# Nanobody design against an HTH MarR-type domain-containing protein from Bacillales

Target sequence: MNDENTVAHKLMIALRQLHRAQWQRSSEGNKPSEMTLMLSIGRHMKFKKEGPKVSEISRYLGLTPPTVTQLINSLEAKSMVERQADPTDRRVVRVLLTEQGKAVTRRAMVHRDASLQKLVEYLGEEESNQLADLLLKVHQFAQENPPPDLDRLQMNGDEKLD

Starting nanobody (VHH), numbered sequentially along the chain: QVQLVESGGGLVQAGGSLRLSCAASGSNSFFDSMGWYRQAPGKQRELVAVIDYLFPAFYADSVEGRSTISSDNAKNTVYLQLSSLKPEDTAVYYCNAQSTLYWGGTEELDYWGQGTQVTVSS

Co-folded model of the target and the binder:
């Protein structure tokens, strides 16, 4: 086994195990993707009370508009979000957190922050800062090297059978 | 102690452009967002643009399409490029940085610069 495969496999395993530890848990009856969407709406509303359009949410999350619409429909059925017409162009639909959605999001973030504080206690402050710095570098790399569009790759033939 | 240092304000002709910068010092703080607000005479302070480290930038409708906010994470610095300037853009522009502590659910930390005057002449 050569060194580049070994290091890539170690990173892949580490990222997968970290993702599994966080992403297998439901939060108050909401899937992780639903919670991420609610967070993005809440962040937007912090700065612009009208809430985001579906196109803005799609861009924020890197999800297709149909996927975003399905998530919004699910959350609306649970009274976590609501659709409203834009106050200046009524053909534009914006999505807002309800008061229940704000409360659920806040509780989920309090729990997540508490878990991160325990992690800092476990690792120590210096190692935690180093980890954060490395993760921010990984984020910058991903922004400068975006992944390929998987929908276009699937349109190019039978790649998923091979 | 966090300090925000602004630069780039001044007098600009209508139709021109400007680039504001804001550097954060006291750098042990990690911010959720950095951005720009403005306050014209007799008006309330309003959002211009903000960059959130989790999400793409947010822009006020009044500057959308003619503004770009960007950051240099290594320098804890945020930049606002405004083009096609109008007399209505005349205001004091303030840098803002925020941290939200969800731990215990009790504290948002807001930091503000002293402001820089932008005047757009017709």
């Amino acid at each position: 086994m050569n060194d580049e495969n070994t290091v890539a496999h170690k990173l892949m395993i580490a990222l997968r195990q970290l993702h599994r530890a966080q992403w297998q848990r439901s939060s108050e009856g909401n899937k992780p993707s639903e919670m991420t969407l609610m967070l993005s709406i809440g962040r937007h509303m912090k700065f612009k009370k009208e809430g985001p359009k579906v196109s803005e949410i799609s861009r924020y999350l890197g999800l297709t508009p149909p996927t975003v619409t399905q998530l919004i429909n699910s959350l609306e059925a649970k009274s976590m979000v609501e659709r409203q017409a834009d106050p200046t162009d009524r053909r534009v639909v914006r999505v807002l957190l309800t008061e229940q959605g704000k409360a659920v999001t806040r509780r989920a973030m309090v729990h997540r922050d508490a878990s991160l504080q325990k992690l800092v206690e476990y690792l120590g402050e210096e190692e935690s800062n180093q980890l954060a710095d490395l993760l921010l570098k990984v984020h910058q790399f991903a922004q400068e090297n975006p992944p390929p569009d998987l929908d276009r790759l699937q349109m190019n033939g039978d790649e998923k059978l091979d | 102690q966090v300090q925000l240092v602004e630069s780039g304000g001044g007098l600009v002709q209508a139709g021109g452009s400007l680039r504001l910068s804001c550097a954060a010092s006291g750098s042990n703080s990690f911010f959720d967002s950095m951005g720009w607000y403005r306050q014209a005479p007799g008006k309330q302070r309003e959002l211009v643009a903000v960059i959130d480290y989790l999400f793409p930038a947010f822009y006020a409708d009044s500057v959308e399409g003619r503004s770009t906010i960007s950051s240099d994470n290594a320098k804890n610095t945020v930049y606002l490029q405004l083009s096609s300037l109008k007399p209505e853009d005349t205001a004091v522009y303030y840098c803002n940085a925020q941290s939200t502590l969800y731990w215990g659910g009790t504290e948002e930390l807001d930091y503000w610069g002293q402001g820089t005057q932008v005047t757009v002449s017709s």

All structures and binding outcomes here are computed predictions, with no affinity measurements behind them.

## 1. Asp52Val, Leu54Gln

In the nanobody's CDR2, Asp52 forms a salt bridge with target Arg43, and Leu54 grazes target Leu39 and Arg43. Replacing them with valine and glutamine lowers predicted affinity, so the starting sequence remains the working design.

The variant has no reliable pose. Valine cannot pair with arginine's charge, a plausible cause, though the two mutations are not separated.

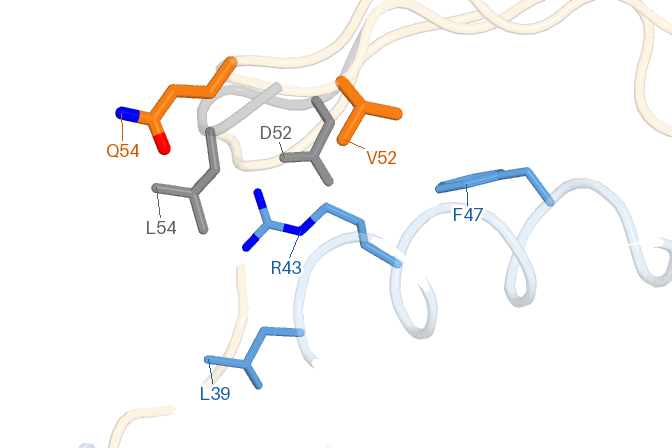
Asp52Val and Leu54Gln near target Leu39, Arg43 and Phe47, with old side chains in gray, new ones in orange and target residues in blue. Throughout, dashed lines are the polar contacts of just the one model drawn; only those that persist from model to model count as bonds in the text.

## 2. Ser33Asp, Phe58Ser

Ser33 in CDR1 lightly touches target Phe47, while Phe58 in CDR2 lies against target His44, Phe47 and Tyr60. With aspartate at 33 and serine at 58, computed binding goes down sharply, and both mutations are dropped.

The nanobody cannot be placed with confidence. Putting a charge beside this aromatic patch while removing the ring that covers it probably costs hydrophobic contact.

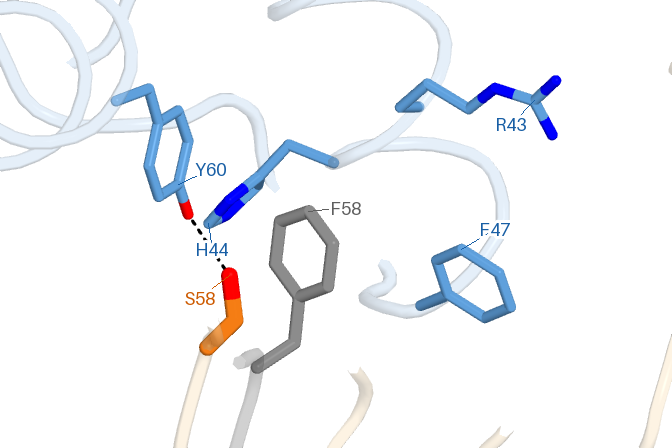
Phe58Ser with target Arg43, His44, Phe47 and Tyr60.

## 3. Asp32Trp, Phe58Trp, Trp103Ser

This variant alters CDR1's Asp32, which pairs with target Arg43; Phe58, on the aromatic patch; and CDR3's Trp103, which rests on target Asp113 and Gln117. Predicted affinity is about the same, and the working design stands.

The pose shifts. Trp32 only brushes Arg43, Ser103 brushes target Lys46, and Trp58 meets target His44 and Lys48 while hydrogen-bonding to Glu56. Nanobody Gln98 gains packing against Lys46 and Leu101 engages target Arg43 and Met109, but Phe30 leaves target Leu136. Gains and losses appear to cancel.

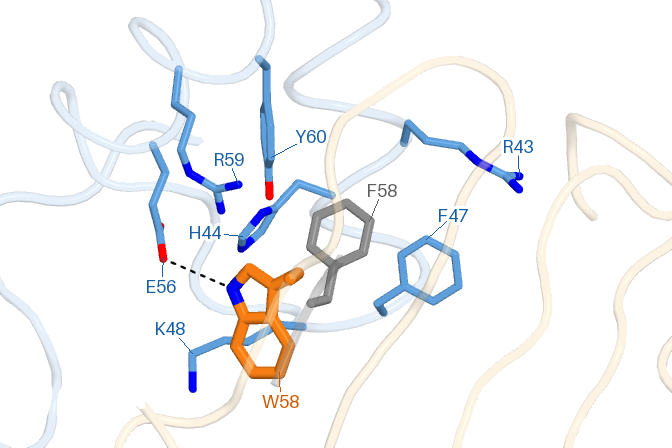
Phe58Trp with target His44, Phe47, Lys48, Glu56 and Tyr60.

## 4. Phe58Leu

Here the only change is to nanobody Phe58, the ring against target His44, Phe47 and Tyr60. The modelled interface improves, and Leu58 enters the working design.

Leucine keeps His44 and Phe47 and exchanges Tyr60 for target Lys48, while nanobody Leu54 settles against target Arg43. A smaller, still hydrophobic side chain may fit more easily in this version of the loop.

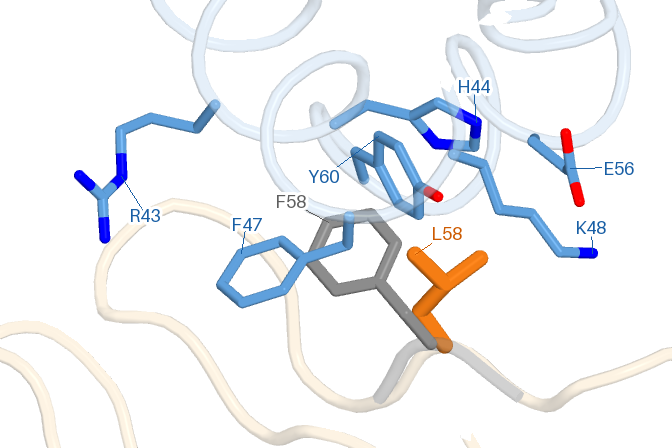
Phe58Leu with target His44, Phe47, Lys48 and Tyr60.

## 5. Asn28Asp

Asn28 in CDR1 has no lasting contact with the target. Making it aspartate leaves computed binding essentially unchanged, and the mutation is not kept.

Asp28 finds no partner either, so its charge presumably has little to act on.

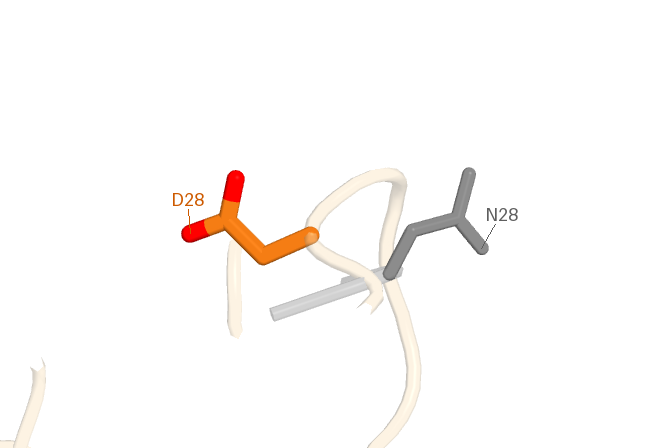
Asn28Asp, with no target residue near enough to draw.

## 6. Ala57Glu, Gly104Thr

Ala57 in CDR2 skims target Arg59, and Gly104 in CDR3 skims target Val110. With glutamate and threonine in their places, predicted affinity increases. Both are carried forward.

Neither new residue touches the target steadily, although nanobody Trp103 gains packing against target Gln117. Threonine might restrain the loop, and glutamate might suit the basic surface nearby, but the contacts do not establish a cause.

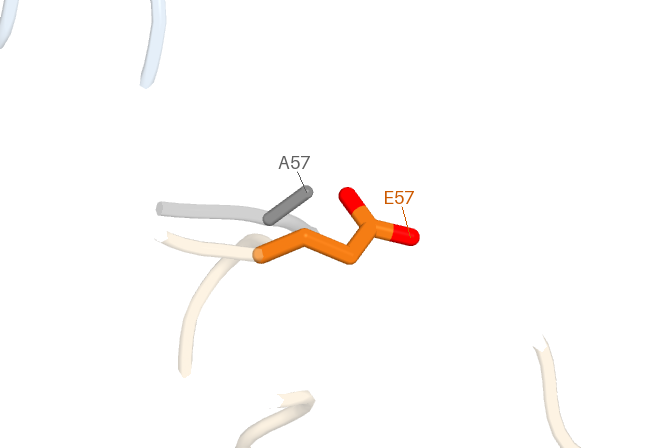
Ala57Glu, with no target residue within drawing range.

## 7. Tyr53Asp, Leu58Tyr

In CDR2, Tyr53 makes no steady target contact, while Leu58 sits on target His44 and Phe47. Mutating them to aspartate and tyrosine makes the modelled interface deteriorate, so neither is retained.

Asp53 forms a salt bridge with target Arg43, against which nanobody Asp32 now also packs. Tyr58 lies on His44 and Lys48. However, target Lys48 loses its backbone hydrogen bond with nanobody Tyr59 and its salt bridge with framework Asp61, which may outweigh the new ion pair.

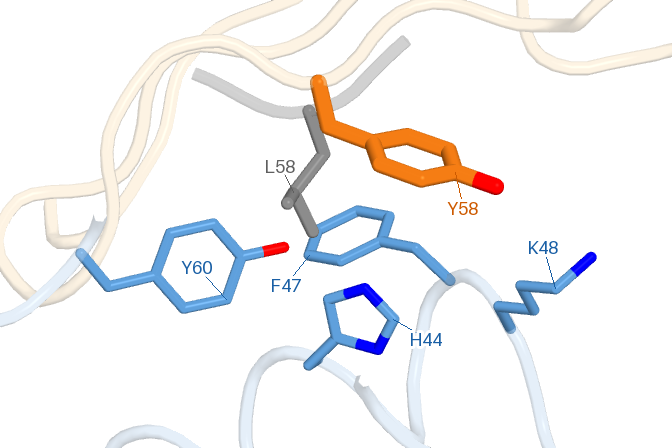
Leu58Tyr with target His44, Phe47, Lys48 and Tyr60.

## 8. Leu58Tyr

Nanobody Leu58, against target His44 and Phe47, now becomes tyrosine on its own. Computed binding goes down, and the working design keeps leucine.

Tyr58 touches His44, Phe47 and Lys48, but the links from nanobody Tyr59 and Asp61 to Lys48 disappear again, as does Phe30's contact with target Leu136. In this loop context, the larger ring seems to disturb the hold on Lys48.

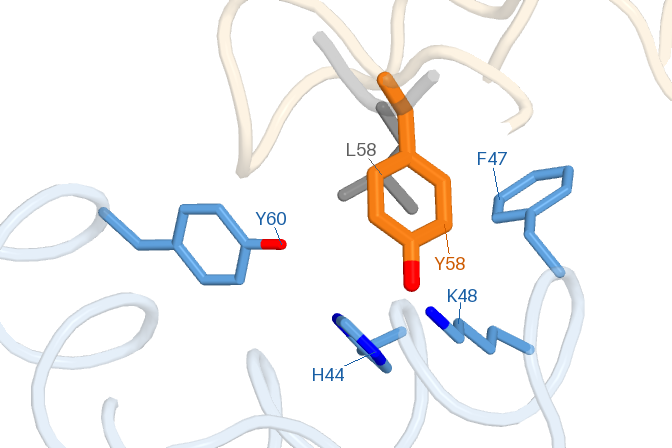
Leu58Tyr alone, with target His44, Phe47, Lys48 and Tyr60.

## 9. Phe30Ile, Leu58Tyr

The same substitution at Leu58 is paired with isoleucine at CDR1's Phe30, which rests on target Leu136. Predicted affinity decreases, and the variant is set aside.

Ile30 hardly reaches Leu136. Tyr58 contacts target His44 and Lys48, and framework Leu47 picks up target Phe47, but nanobody Tyr59 again loses its backbone bond to Lys48. Since Tyr58 alone lowers computed binding, isoleucine's share is unclear.

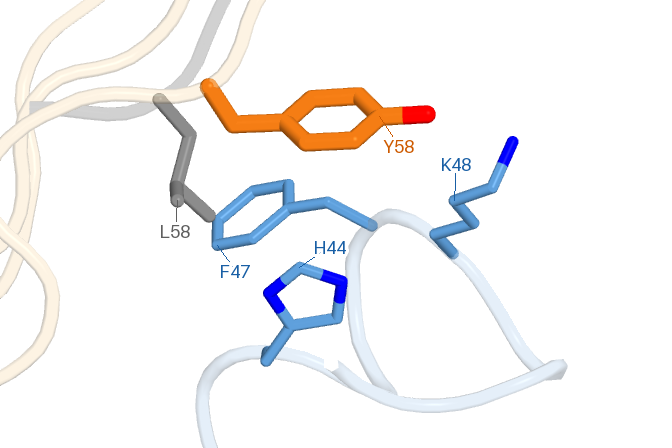
Leu58Tyr with target His44, Phe47 and Lys48.

## 10. Phe55Tyr

Phe55 in CDR2 lies against target Arg43 and Tyr60. When it gains a hydroxyl, the modelled interface deteriorates, so phenylalanine stays.

Tyr55 contacts target Leu39, Ser40 and Arg43 but leaves Tyr60. The hydroxyl gains no hydrogen bond to the target, suggesting that a fully nonpolar ring suits this position better.

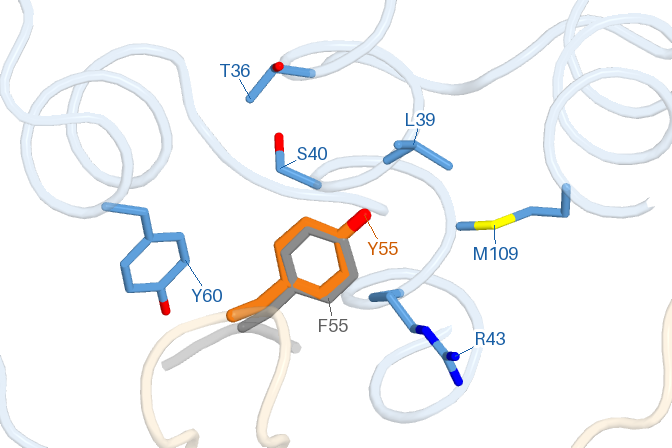
Phe55Tyr with target Leu39, Ser40, Arg43 and Tyr60.

## 11. Asp32Asn, Phe55Gly, Thr100Leu

Nanobody Asp32 now only grazes target Arg43, Phe55 covers Arg43 and Tyr60, and CDR3's Thr100 lightly touches target Lys46 and Asp113. Changing all three lowers computed binding, and none is kept.

The pose moves, and none of the new residues holds a steady contact. Losing the Phe55 ring is the likeliest cause, as it made the most substantial contact of the three.

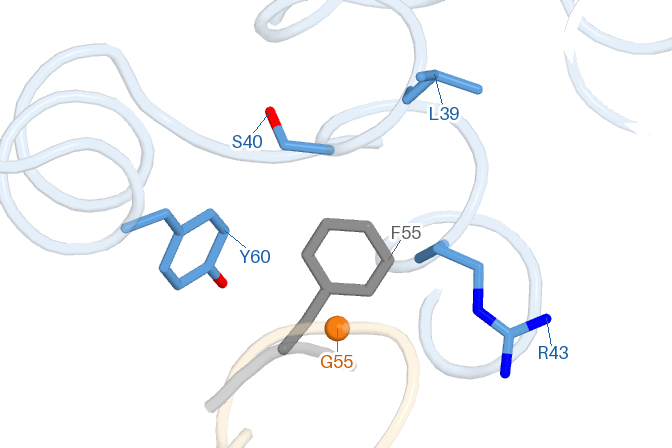
Phe55Gly with target Leu39, Ser40, Arg43 and Tyr60.

## 12. Leu54Asp, Gln98Ile, Tyr102Arg

Nanobody Leu54 brushes target Tyr60, and CDR3's Gln98 brushes target Lys46 and Phe47. Tyr102, also in CDR3, lies across target Met109, Val110 and Asp113, with a backbone hydrogen bond to Asp113. The triple mutation leaves predicted affinity roughly level and is not adopted.

Arg102 gives up those contacts and just reaches target Gln117. In apparent compensation, Asp54 rests against target Arg43, Ile98 against Phe47, and nanobody Glu57 forms a salt bridge and backbone hydrogen bond with target Arg59. Nanobody Glu64 also approaches the like-charged target Glu56.

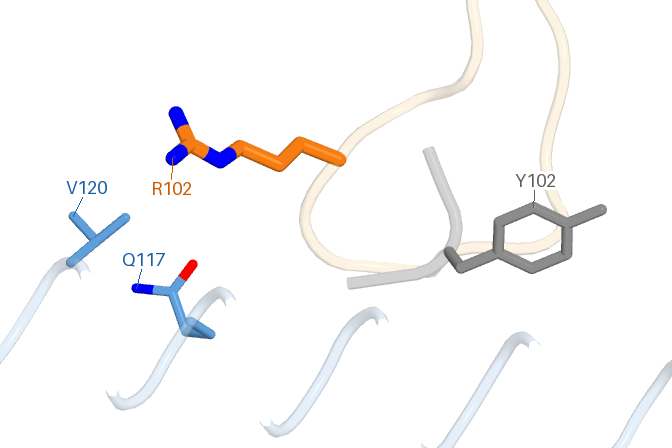
Tyr102Arg with target Gln117 and Val120, the old nanobody overlaid on the new pose.

## 13. Ser33Thr, Asp52Val, Phe55Leu

Each of these nanobody residues meets target Arg43: Ser33 grazes it and Phe47, Asp52 forms the salt bridge, and Phe55 rests on it and Tyr60. Computed binding falls steeply, leaving the working design as it is.

As with the earlier Asp52Val variant, no dependable pose emerges. That points to the salt bridge, although the other mutations may contribute.

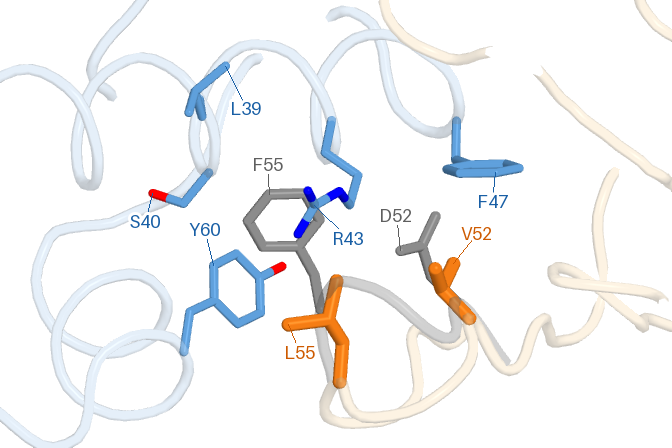
Phe55Leu and Asp52Val with target Leu39, Ser40, Arg43, Phe47 and Tyr60.

## 14. Phe55Glu, Leu101Ile, Trp103Phe

Phe55, against target Arg43 and Tyr60, is mutated along with two CDR3 residues: Leu101, which skims target Asp113, and Trp103, which rests on target Gln117. The modelled interface deteriorates markedly, and all three mutations are discarded.

Glu55 touches target Ser40 and Arg43 without forming a salt bridge. Phe103 keeps Gln117, while Ile101 has no steady contact. New hydrogen bonds join the backbone at nanobody Pro56 and Glu57 to target Arg43 and Arg59, and Thr106 to target Arg106. They probably cannot offset an unpaired charge replacing a hydrophobic ring.

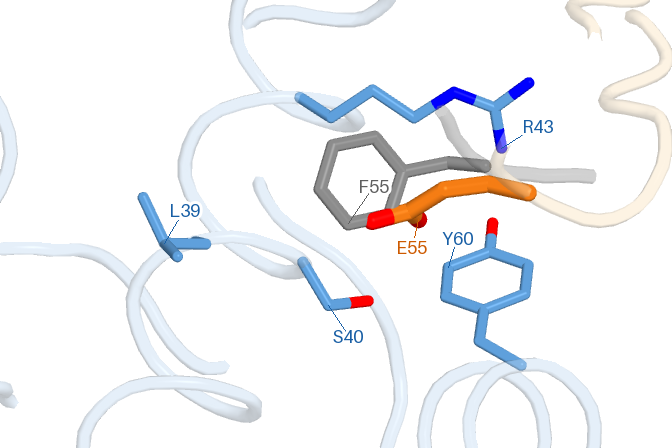
Phe55Glu with target Leu39, Ser40, Arg43 and Tyr60.

## 15. Asp32Thr, Leu58Thr

Threonine replaces both nanobody Asp32, at the edge of target Arg43, and Leu58, on target His44 and Phe47. Predicted affinity decreases greatly, so the pair is rejected.

In a shifted pose, Thr32 has no stable contact, and Thr58 leaves the aromatic patch to hydrogen-bond with Arg43 and touch target Lys48. In CDR3, Tyr102 loses its packing against target Asp113, and Trp103 leaves Gln117. Together with the Ser58 variant, this suggests that small polar residues cover the patch poorly.

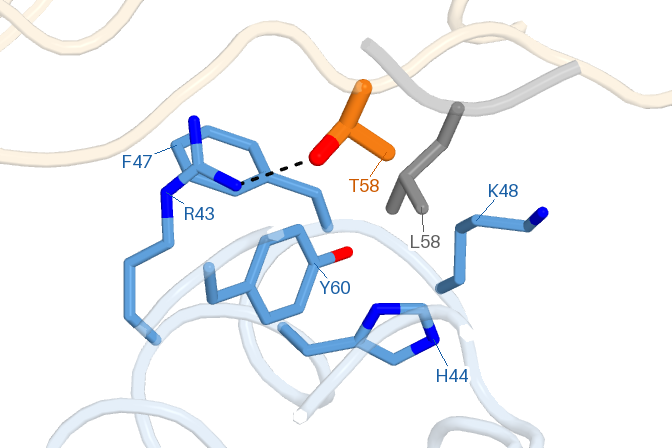
Leu58Thr with target Arg43, His44, Phe47, Lys48 and Tyr60.

## 16. Pro56Asn, Leu58Tyr, Trp103Val

Nanobody Pro56 in CDR2 rests on target Tyr60, Leu58 on target His44 and Phe47, and Trp103 on target Gln117. With asparagine, tyrosine and valine in these positions, computed binding goes up sharply. All three join the working design.

Asn56 keeps Tyr60, and Tyr58 spans His44, Phe47 and Tyr60 while Lys48 retains its links to nanobody Tyr59 and Asp61. Val103 only grazes Gln117. Nanobody Phe55 moves from target Arg43 and Tyr60 to His139. Removing proline may let CDR2 accommodate a tyrosine that was unfavorable alone, but no single mutation can be credited.

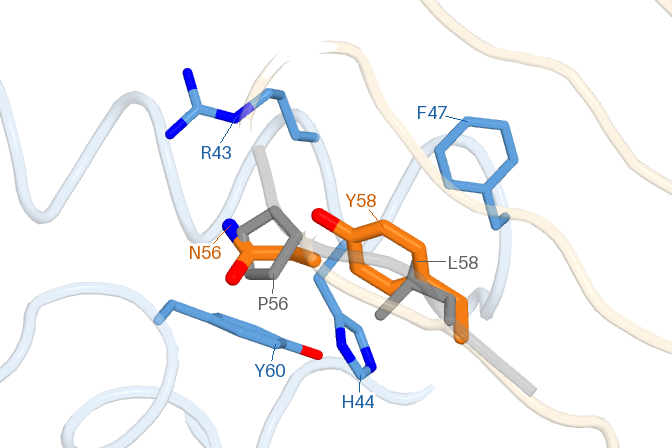
Leu58Tyr and Pro56Asn with target Arg43, His44, Phe47 and Tyr60.

## 17. Leu54Pro

Nanobody Leu54 makes only glancing contact with target Arg43. Proline here brings a large decrease in predicted affinity and is not kept.

Pro54 has no steady target contact. Nanobody Asp52 gains contact with target Phe47, while framework Leu47 loses target Lys48. These small changes hardly explain the drop, and proline's rigid backbone may distort CDR2.

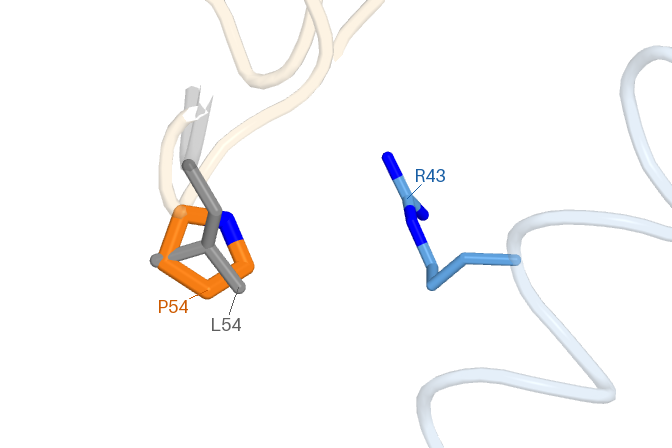
Leu54Pro with target Arg43.

## 18. Leu54Arg, Glu108Asp

Leu54, beside target Arg43, becomes arginine, and CDR3's Glu108, which grazes target Lys46, shortens to aspartate. Computed binding goes down, and the working design is unchanged.

Arg54 brings a positive charge close to Arg43, while Asp108 no longer holds any contact. Repulsion is the likely cause, though it is not isolated.

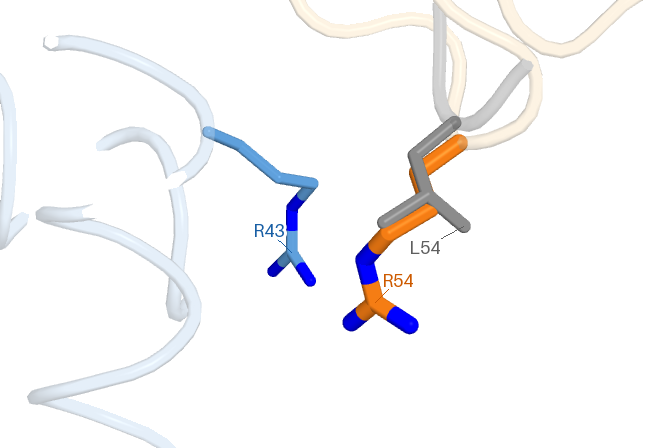
Leu54Arg with target Arg43.

## The resulting design

Variant 16 is the best overall, with a confidently modelled interface and much higher predicted affinity than the start. Relative to the starting nanobody, it carries Pro56Asn, Ala57Glu, Phe58Tyr, Trp103Val and Gly104Thr.

Final sequence: QVQLVESGGGLVQAGGSLRLSCAASGSNSFFDSMGWYRQAPGKQRELVAVIDYLFNEYYADSVEGRSTISSDNAKNTVYLQLSSLKPEDTAVYYCNAQSTLYVTGTEELDYWGQGTQVTVSS

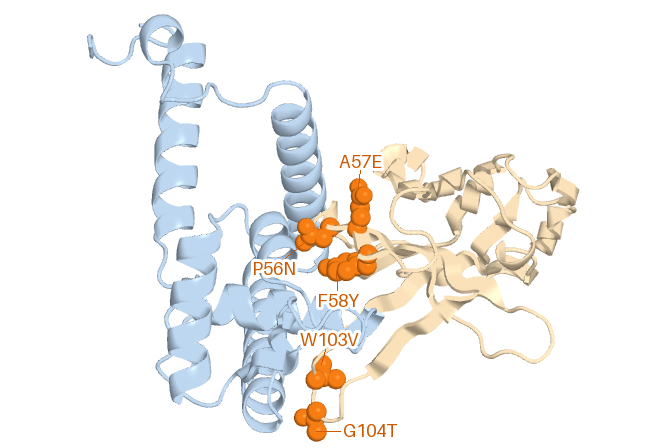
The whole final complex, with the target in pale blue, the nanobody in pale orange and side chains that differ from the start as orange spheres.

## What the predictions favor

The predictions favor hydrophobic cover for target His44, Phe47 and Tyr60. Nanobody position 58 supplies much of it, helped by Ser33 and Val50 on Phe47 and Asn56 on Tyr60. Leucine suits 58 in the original loop, while tyrosine is favored only alongside Asn56 and Val103. Phenylalanine is preferred at 55, where every variant with a replacement lowers computed binding.

Around this patch, the target's basic residues take acidic or polar partners. Nanobody Asp52 pairs with Arg43, and Asp61 and the Tyr59 backbone hold Lys48, with Leu47 alongside. Thr100 and Thr106 hydrogen-bond to target Lys46 and Arg106.

Farther out, nanobody Phe30 rests on target Leu136, Phe55 on His139, and Tyr102 on Met109, Val110 and Asp113, although one variant replaces Tyr102 without net predicted loss. Position 103 does not need a large ring.

The predictions argue against removing the acid at 52, placing small polar residues at 58, putting proline at 54, adding positive charge beside target Arg43, or loosening the hold on target Lys48. Several of these lessons come from combined mutations and remain tentative.